User: My target is the molybdopterin synthase catalytic subunit from Micrococcales: MSEKSSPVPELVEGPEILSHIADTPIDAAPLEDFVLTPANGALVTFRGIVRNHDHGEAVSALEYQAHPEAERFLAEACATVAAETGLRIAAVHRTGPLAIGDTALVAAAAAPHRAEAFAACERLVEIVKQTVPIWKRQHLATGTTEWVGL

My starting nanobody is: QVKLEESGGGLVQAGGSLRLSCAASERASRIQLMAWFRQAPGAEREFVAVIWWKHGITYYADSVKGRFTISRDNAKVTVYLQMNNLKREDTAVYFCAVKRGGDNSPGERAMDYWGQGTQVTVSS

The predicted pose of the binder on its target:
Amino acid sequence: MSEKSSPVPELVEGPEILSHIADTPIDAAPLEDFVLTPANGALVTFRGIVRNHDHGEAVSALEYQAHPEAERFLAEACATVAAETGLRIAAVHRTGPLAIGDTALVAAAAAPHRAEAFAACERLVEIVKQTVPIWKRQHLATGTTEWVGL
Amino acid sequence: QVKLEESGGGLVQAGGSLRLSCAASERASRIQLMAWFRQAPGAEREFVAVIWWKHGITYYADSVKGRFTISRDNAKVTVYLQMNNLKREDTAVYFCAVKRGGDNSPGERAMDYWGQGTQVTVSS
């Protein structure tokens, strides 16, 4: 009892979700552990990975920026999918400077069968892309800076 | 084709205020975000402020944060920019822009339609 974490986390009541905006590398294992239950036979994990090109131009550096309320919107995206599917849903998005090959987003869903798991994870990534105010600032090889969405 | 009609620009003394308006010929339900950009003579157009339409959250360039406020009237499909404590550096043509879909980027390249611009001149 004394080892309960403080009530510091703003827990979302309702469907079971795990969501976070991280400023450090993302570890997918805790998300995968969270979504799995003994009833689930399929796990789907999506990793959004930083590429070396955007709009046909070479990228020398990039940073993910988030609106101050982005964590609340990410939680809401997870909750939407959890409510639609009845599944446990998890997502973590990274912010700050990232290098090519770094993971910017991990989204995970598990379900009794693979079709449900794929559908939930796809739905989650689409909602995150469209509703969560997180974007990239890219430093092009030419020295200019440009804003790009997820 | 979405049309954007800016108004409210003009000449104002430093320290003064102006309120810009931009009415869109689009259904509110089709708007993802609206934004203000500005372009000073000889400079590149720069981001000023954005409002994500559905949720009403806002974001500002550092140079205007605390002085400018973006807001919307959903029924009139109109975005506003209240500009307080104006400085000579705020002199520019101010452009309204709208994005109807896609990702949540407020960047210049992400905008689908642009207004013609309204001149703001801040005198000392």
């Amino acid at each position: 009892m004394s080892e309960k974490s403080s009530p510091v986390p703003e827990l979302v009541e309702g469907p079971e979700i795990l969501s976070h905006i991280a400023d450090t590398p993302i570890d997918a294992a805790p998300l995968e552990d969270f979504v799995l239950t003994p009833a689930n036979g399929a796990l789907v994990t999506f990793r959004g990975i930083v590429r070396n090109h955007d709009h046909g131009e070479a990228v020398s550096a990039l940073e993910y920026q988030a609106h101050p309320e982005a964590e609340r919107f990410l939680a809401e995206a997870c909750a939407t999918v959890a409510a639609e599917t009845g599944l446990r849903i998890a997502a973590v998005h990274r912010t700050g400077p990232l290098a090519i090959g770094d993971t910017a987003l991990v989204a995970a869903a598990a379900a009794p069968h693979r079709a449900e798991a794929f559908a939930a994870c796809e739905r989650l990534v689409e909602i995150v892309k469209q509703t969560v105010p997180i974007w990239k600032r890219q430093h092009l090889a030419t020295g200019t800076t440009e804003w790009v969405g997820l | 084709q979405v049309k954007l009609e800016e108004s409210g620009g003009g000449l104002v003394q430093a320290g003064g205020s102006l309120r810009l308006s931009c009415a869109a010929s689009e259904r509110a339900s089709r708007i993802q975000l609206m934004a203000w950009f500005r372009q000073a003579p000889g400079a590149e157009r720069e981001f000023v402020a954005v409002i994500w339409w559905k949720h009403g959250i806002t974001y500002y360039a550092d140079s205007v944060k605390g002085r400018f406020t973006i807001s919307r009237d959903n029924a009139k499909v109109t975005v506003y920019l209240q500009m307080n404590n104006l400085k000579r550096e705020d002199t520019a043509v101010y452009f309204c822009a709208v994005k109807r879909g896609g990702d949540n980027s407020p960047g210049e390249r992400a905008m689908d339609y642009w207004g013609q611009g309204t001149q703001v001149t801040v005198s000392s």

How does it sit?

Advisor: In the binder's CDR2, W52, H55, I57 and Y59 cover target H67, F73, P133 and W135. In CDR3, N104 hydrogen-bonds to the target backbone and R109 pairs with target E146. All structures and outcomes here are computed, so experiments could disagree.

User: Is I57R+D103E+S105D+P106I worth synthesizing, judging by predicted binding?

Advisor: Binder I57 rests on target H67, F73 and P133, while D103, S105 and P106 lie along target W135, W147 and G149. No, predicted binding is far worse. No reliable pose emerges, though arginine may suit that ring-lined patch poorly.

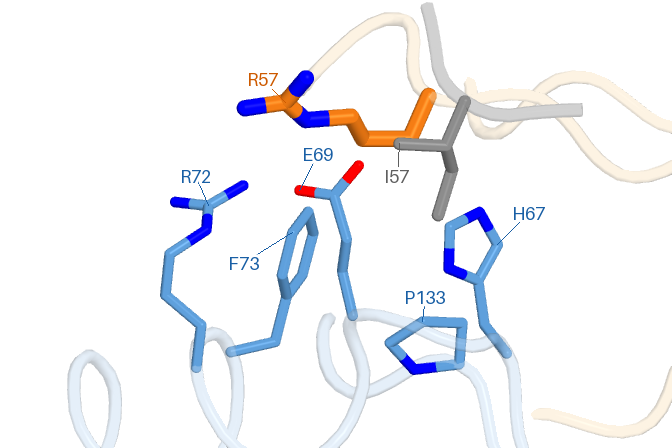
I57R near target H67, F73 and P133, with the old side chain gray, the new orange and target residues blue. These views use one predicted model apiece and draw its polar contacts as dashes; some don't hold up in repeat predictions, and the text doesn't count them.

User: True or false: I57R+T58N+Y59I+S105A would outperform the parent sequence, our best so far.

Advisor: Binder I57, T58 and Y59 meet target H67, and S105 grazes target W135. False, it is predicted to underperform badly. Its placement is uncertain; losing Y59's ring may cost packing.

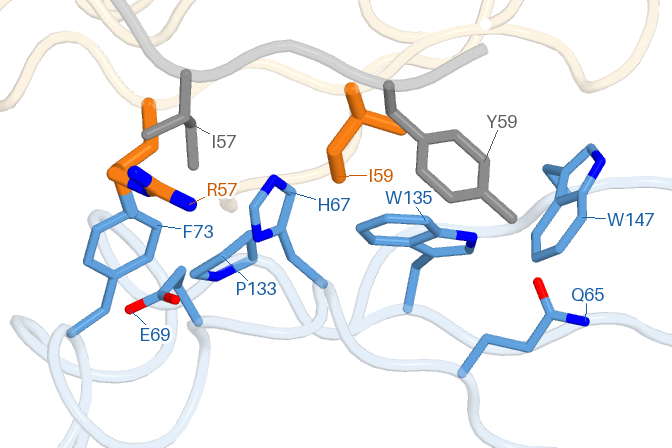
I57R and Y59I near target H67, F73 and W135.

User: Does W52S+H55Y+P106W+R109Y impair predicted binding?

Advisor: Binder W52 and P106 contact target W135, binder H55 meets target F73, and R109 pairs with target E146. Yes, predicted binding suffers severely. Without a dependable pose, lost aromatic surface and charge are only possible causes.

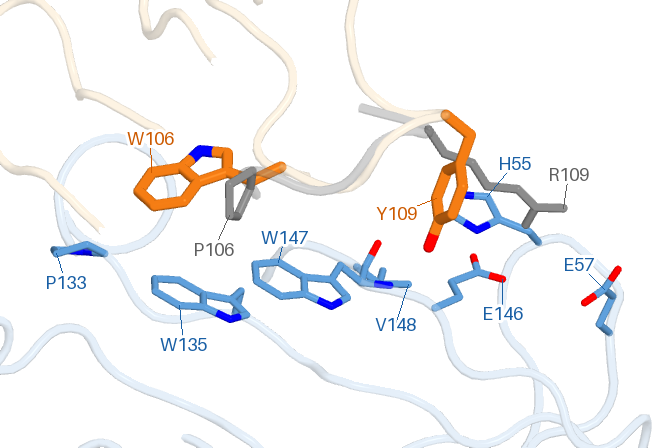
R109Y and P106W, laid onto the earlier pose, near target W135 and E146.

User: True or false: with I57M+D103R, modelled binding falls below the parent sequence's.

Advisor: Binder I57 lies against target F73, and D103 against target G149. True, it is expected to bind less well. The pose is unresolved, so contacts cannot explain why.

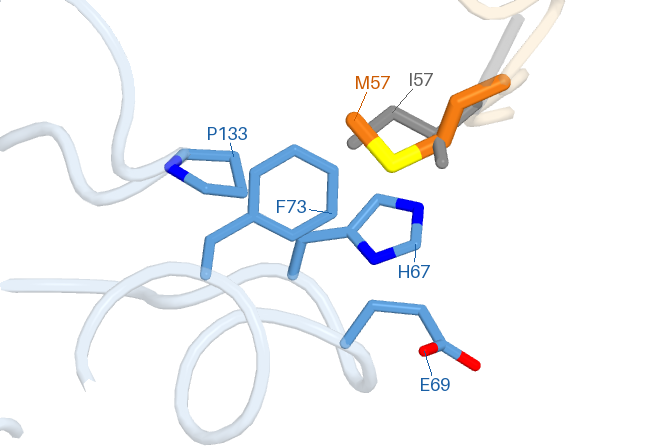
I57M near target H67, F73 and P133.

User: Is R30K+W52F+H55R+G107S worth making?

Advisor: Binder W52 covers target P133 and W135, and binder H55 touches target F73; R30 and G107 make little contact. No, it is expected to bind far worse. No pose is trustworthy, but a smaller ring and added charge could weaken CDR2 packing.

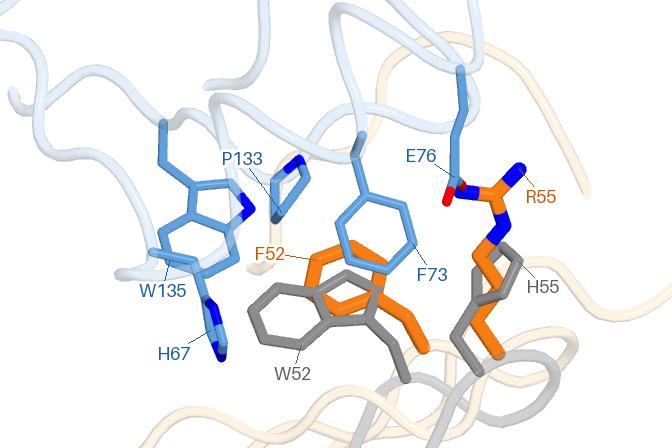
W52F and H55R near target F73, P133 and W135.

User: True or false: I57F+N104E+P106A would beat the parent sequence.

Advisor: Binder I57 and P106 meet target rings, while N104 bonds to the backbone of target Q130 and V132. False, predicted binding is much weaker. The pose is unclear, though glutamate cannot donate hydrogen bonds as asparagine does.

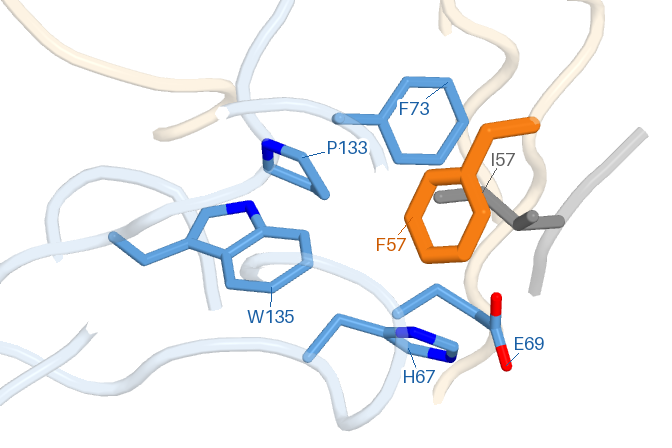
I57F near target H67, F73 and P133.

User: Does I57F+Y59F+D103N impair computed binding?

Advisor: Binder I57 and Y59 share target H67, and D103 touches target G149. Yes, heavily in the predictions, with no settled pose. Phenylalanine may crowd position 57, but this round doesn't isolate it.

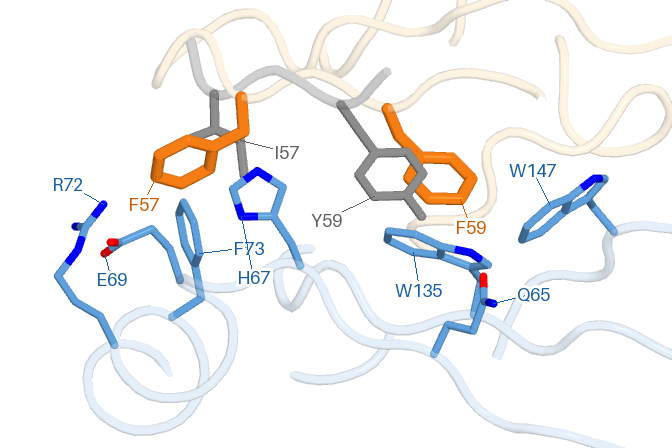
I57F and Y59F near target H67, F73 and W135.

User: True or false: with S105N+R109N, the binder is no longer predicted to bind as well as the parent sequence.

Advisor: Binder S105 skims target V148 and G149, and R109 forms a salt bridge with target E146. False, it is predicted to bind better, and both replacements carry forward. N105 and D103 gain hydrogen bonds to the backbone of target V148 and L150, respectively, perhaps outweighing the lost bridge.

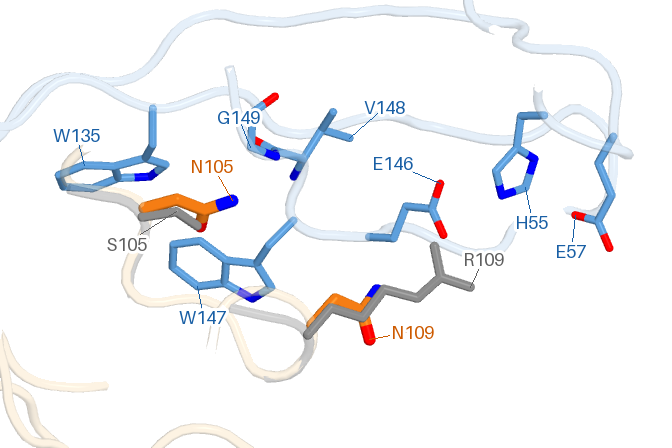
S105N and R109N near target E146, V148 and G149.

User: Is K54I+P106F+A110D worth synthesizing?

Advisor: Binder P106 sits on target W135 and W147; K54 and A110 lack lasting contacts. Yes, likely: predicted binding improves, making this the parent sequence. F106 lies against target W135 and L150, D110 brushes target H55, and I54 stays free. Binder Q32 and H55 gain bonds to the backbone of target K129 and T131, while those from CDR3 to target Q130, V148 and L150 disappear. The larger nonpolar ring may help, though its share is unknown.

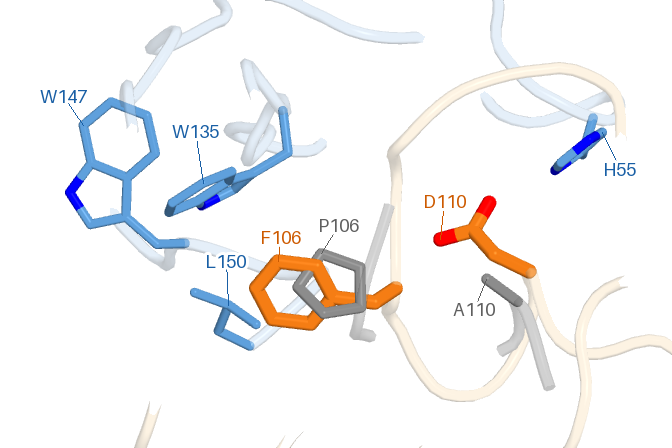
P106F and A110D near target H55, W135 and L150.

User: True or false: R30K+N109R+D112S would outperform the parent sequence.

Advisor: None of these positions currently holds a stable contact. False, the two are predicted to tie, so the parent sequence stays. R109 bridges to target E57 and E146, but F106 leaves target L150, possibly offsetting that gain.

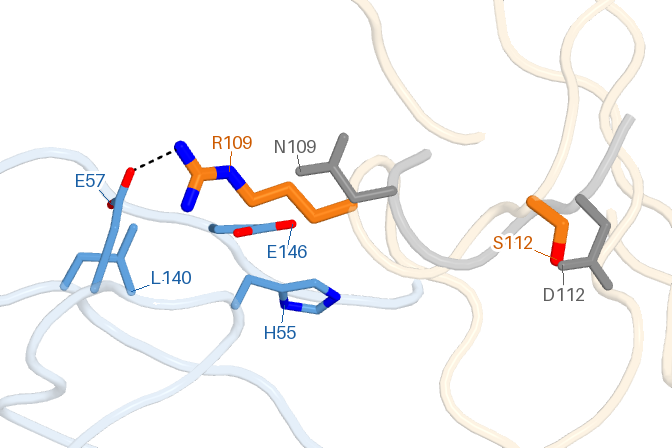
N109R and D112S with target H55, E57 and E146.

User: Does Y59F+D103T+N105H+F106N impair predicted binding?

Advisor: Binder Y59 and F106 contact target W135, N105 bonds to target K136's backbone, and D103 grazes target K129. Yes, modelled binding drops sharply. N106 bonds to target I134's backbone, but the pose shifts and binder T58, N104 and N105 lose their hydrogen bonds, a plausible cause.

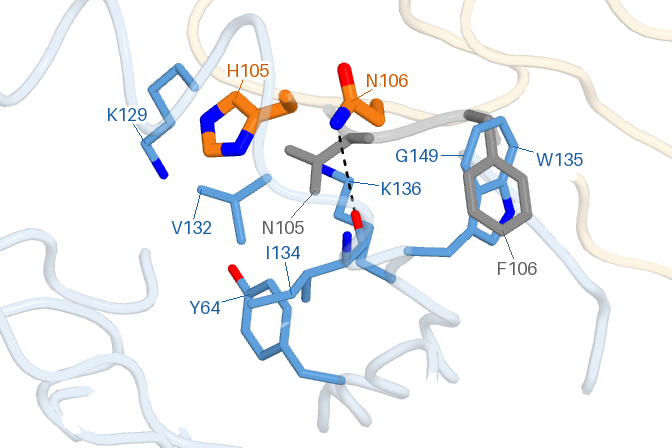
F106N and N105H near target I134, W135 and K136, with the old binder laid onto the new pose.

User: True or false: G102I+N104V+N105W is predicted to bind less well than the parent sequence.

Advisor: Binder G102 brushes target K129, and the asparagines bond to the backbone of target K129, V132 and K136. True, computed binding is far weaker. The binder docks differently, with I102 against target E126 and Q130, and the backbones of V104 and W105 bonding to target K129. The amides probably help position CDR3.

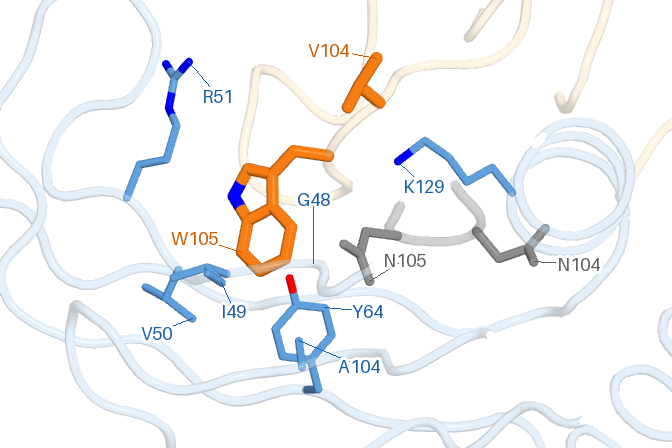
N105W and N104V near target Y64 and K129, with the old binder laid onto the new pose.

User: Is T58V+D103Q worth making?

Advisor: Binder T58's backbone bonds to target H67, and D103 skims target K129. No, it is predicted to bind far worse. Both contacts persist, while N104 and N105 lose packing against target P133 and K136. That hardly explains so large a drop.

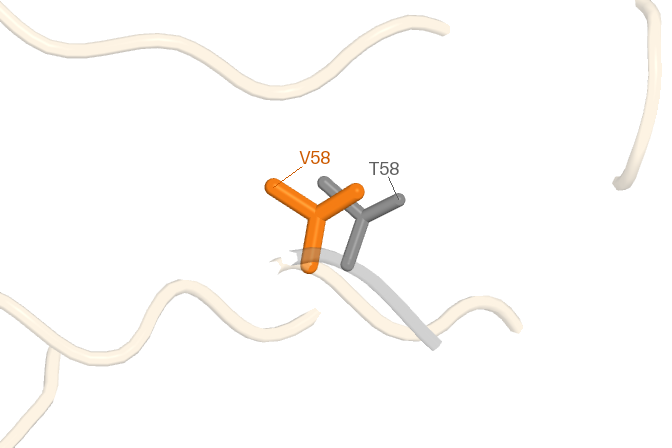
T58V, with no target residue close enough to draw.

User: True or false: K99A+G101K+N109R+D112S would beat the parent sequence.

Advisor: These CDR3 residues have no consistent target contacts. True, it is predicted to bind better and becomes the parent sequence. R109 lies against target H55, bonds to it through its own backbone and pairs with target E57; binder Q32 loses its bond to target K129. Since N109R+D112S only tied alongside R30K, K99A or G101K may help indirectly, perhaps by shaping the loop.

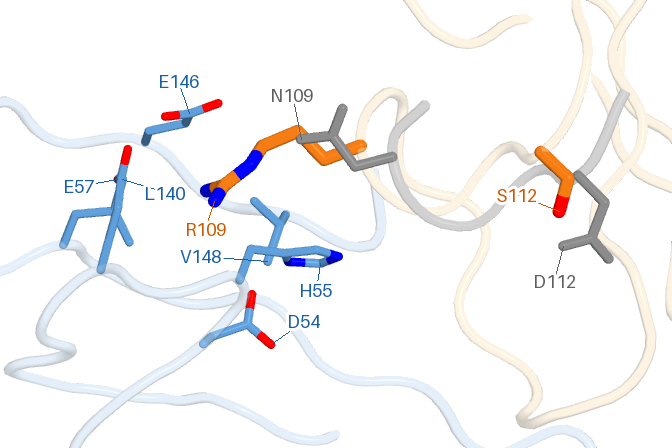
N109R and D112S with target D54, H55 and E57.

User: Does D103E+N105A+R109S impair modelled binding?

Advisor: Binder D103 grazes target K129, N105 bonds to target K136, and R109 engages target H55 and E57. Yes, predicted binding is greatly impaired. The pose shifts, E103 and A105 sit free, and S109 only skims target D54 and H55. Losing the salt bridge and both asparagines' hydrogen bonds probably loosens CDR3.

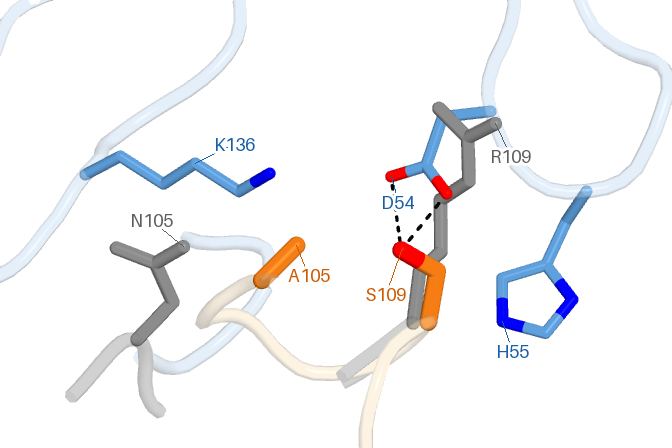
R109S and N105A near target H55 and K136, with the old binder laid onto the new pose.

User: True or false: with I57V+F106P, predicted binding falls below the parent sequence's.

Advisor: Binder I57 contacts target H67 and F73, and F106 covers target W135. True, computed binding falls far below. V57 keeps its partners and P106 makes a backbone bond with target K136, but the pose shifts and N104 and N105 lose their hydrogen bonds. Rigid proline may distort this loop.

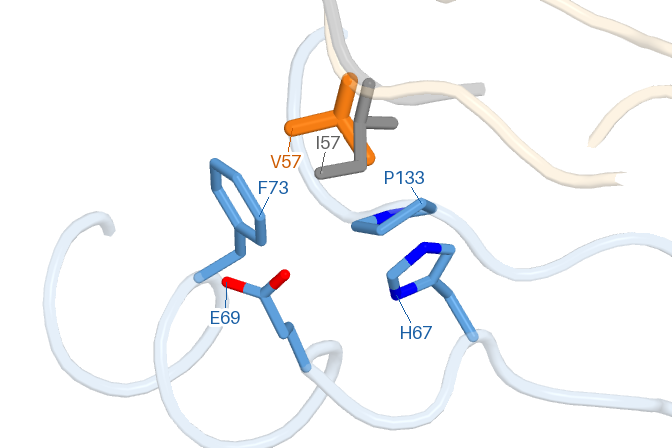
I57V near target H67 and F73.

User: Is Q32H+W52F+I54K+R109K worth synthesizing?

Advisor: Binder Q32, in CDR1, bonds to target Q130's backbone, W52 covers target P133 and W135, I54 now touches target T131, and R109 pairs with target E57. No, it is expected to bind far worse. K109 keeps the bridge, but H32 loses the hydrogen bond, F52 leaves target P133 and K54 disengages. These losses may add up.

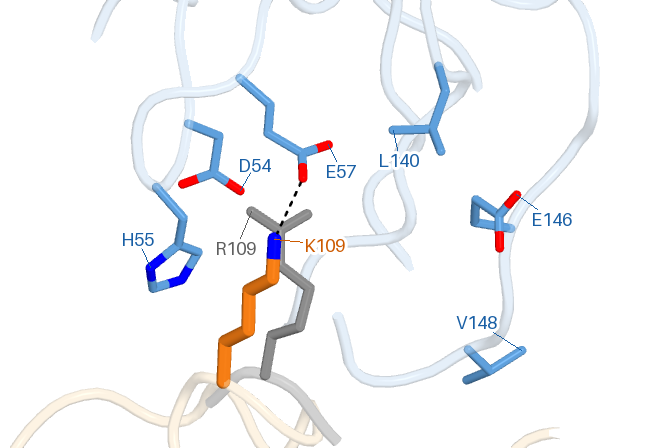
R109K near target H55 and E57.

User: Which design comes out best?

Advisor: The one carrying K54I+K99A+G101K+S105N+P106F+A110D+D112S, with R109 restored. It is predicted to bind far better than the start, with a confidently modelled interface: QVKLEESGGGLVQAGGSLRLSCAASERASRIQLMAWFRQAPGAEREFVAVIWWIHGITYYADSVKGRFTISRDNAKVTVYLQMNNLKREDTAVYFCAVARKGDNNFGERDMSYWGQGTQVTVSS

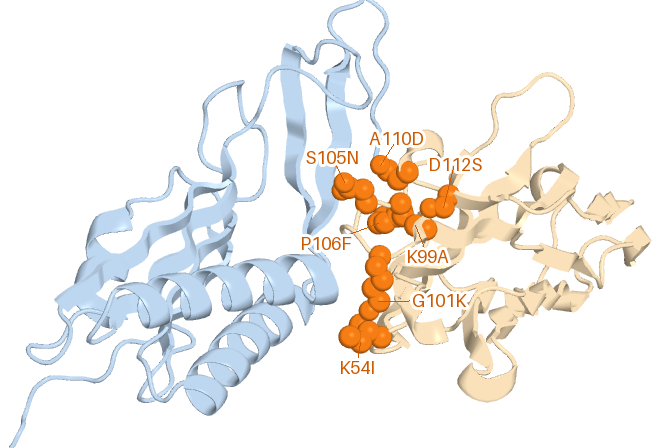
The final complex, with the target pale blue, the binder pale orange and side chains that differ from the start as orange spheres.

User: What does this target want from a binder?

Advisor: The predictions favor rings at binder W52, H55, Y59 and F106, plus nonpolar I57, over target H67, F73, P133 and W135. They favor amides at binder Q32, N104 and N105, which can hydrogen-bond to the backbone of target K129, Q130, V132 and K136. Binder T58 adds a backbone bond to target H67, and R109 suits target H55 and E57, although a salt bridge alone doesn't assure a gain.

They argue against shrinking those rings, adding charge at position 57 or removing the CDR3 amides. Because every round combines replacements, each single-position preference remains an inference.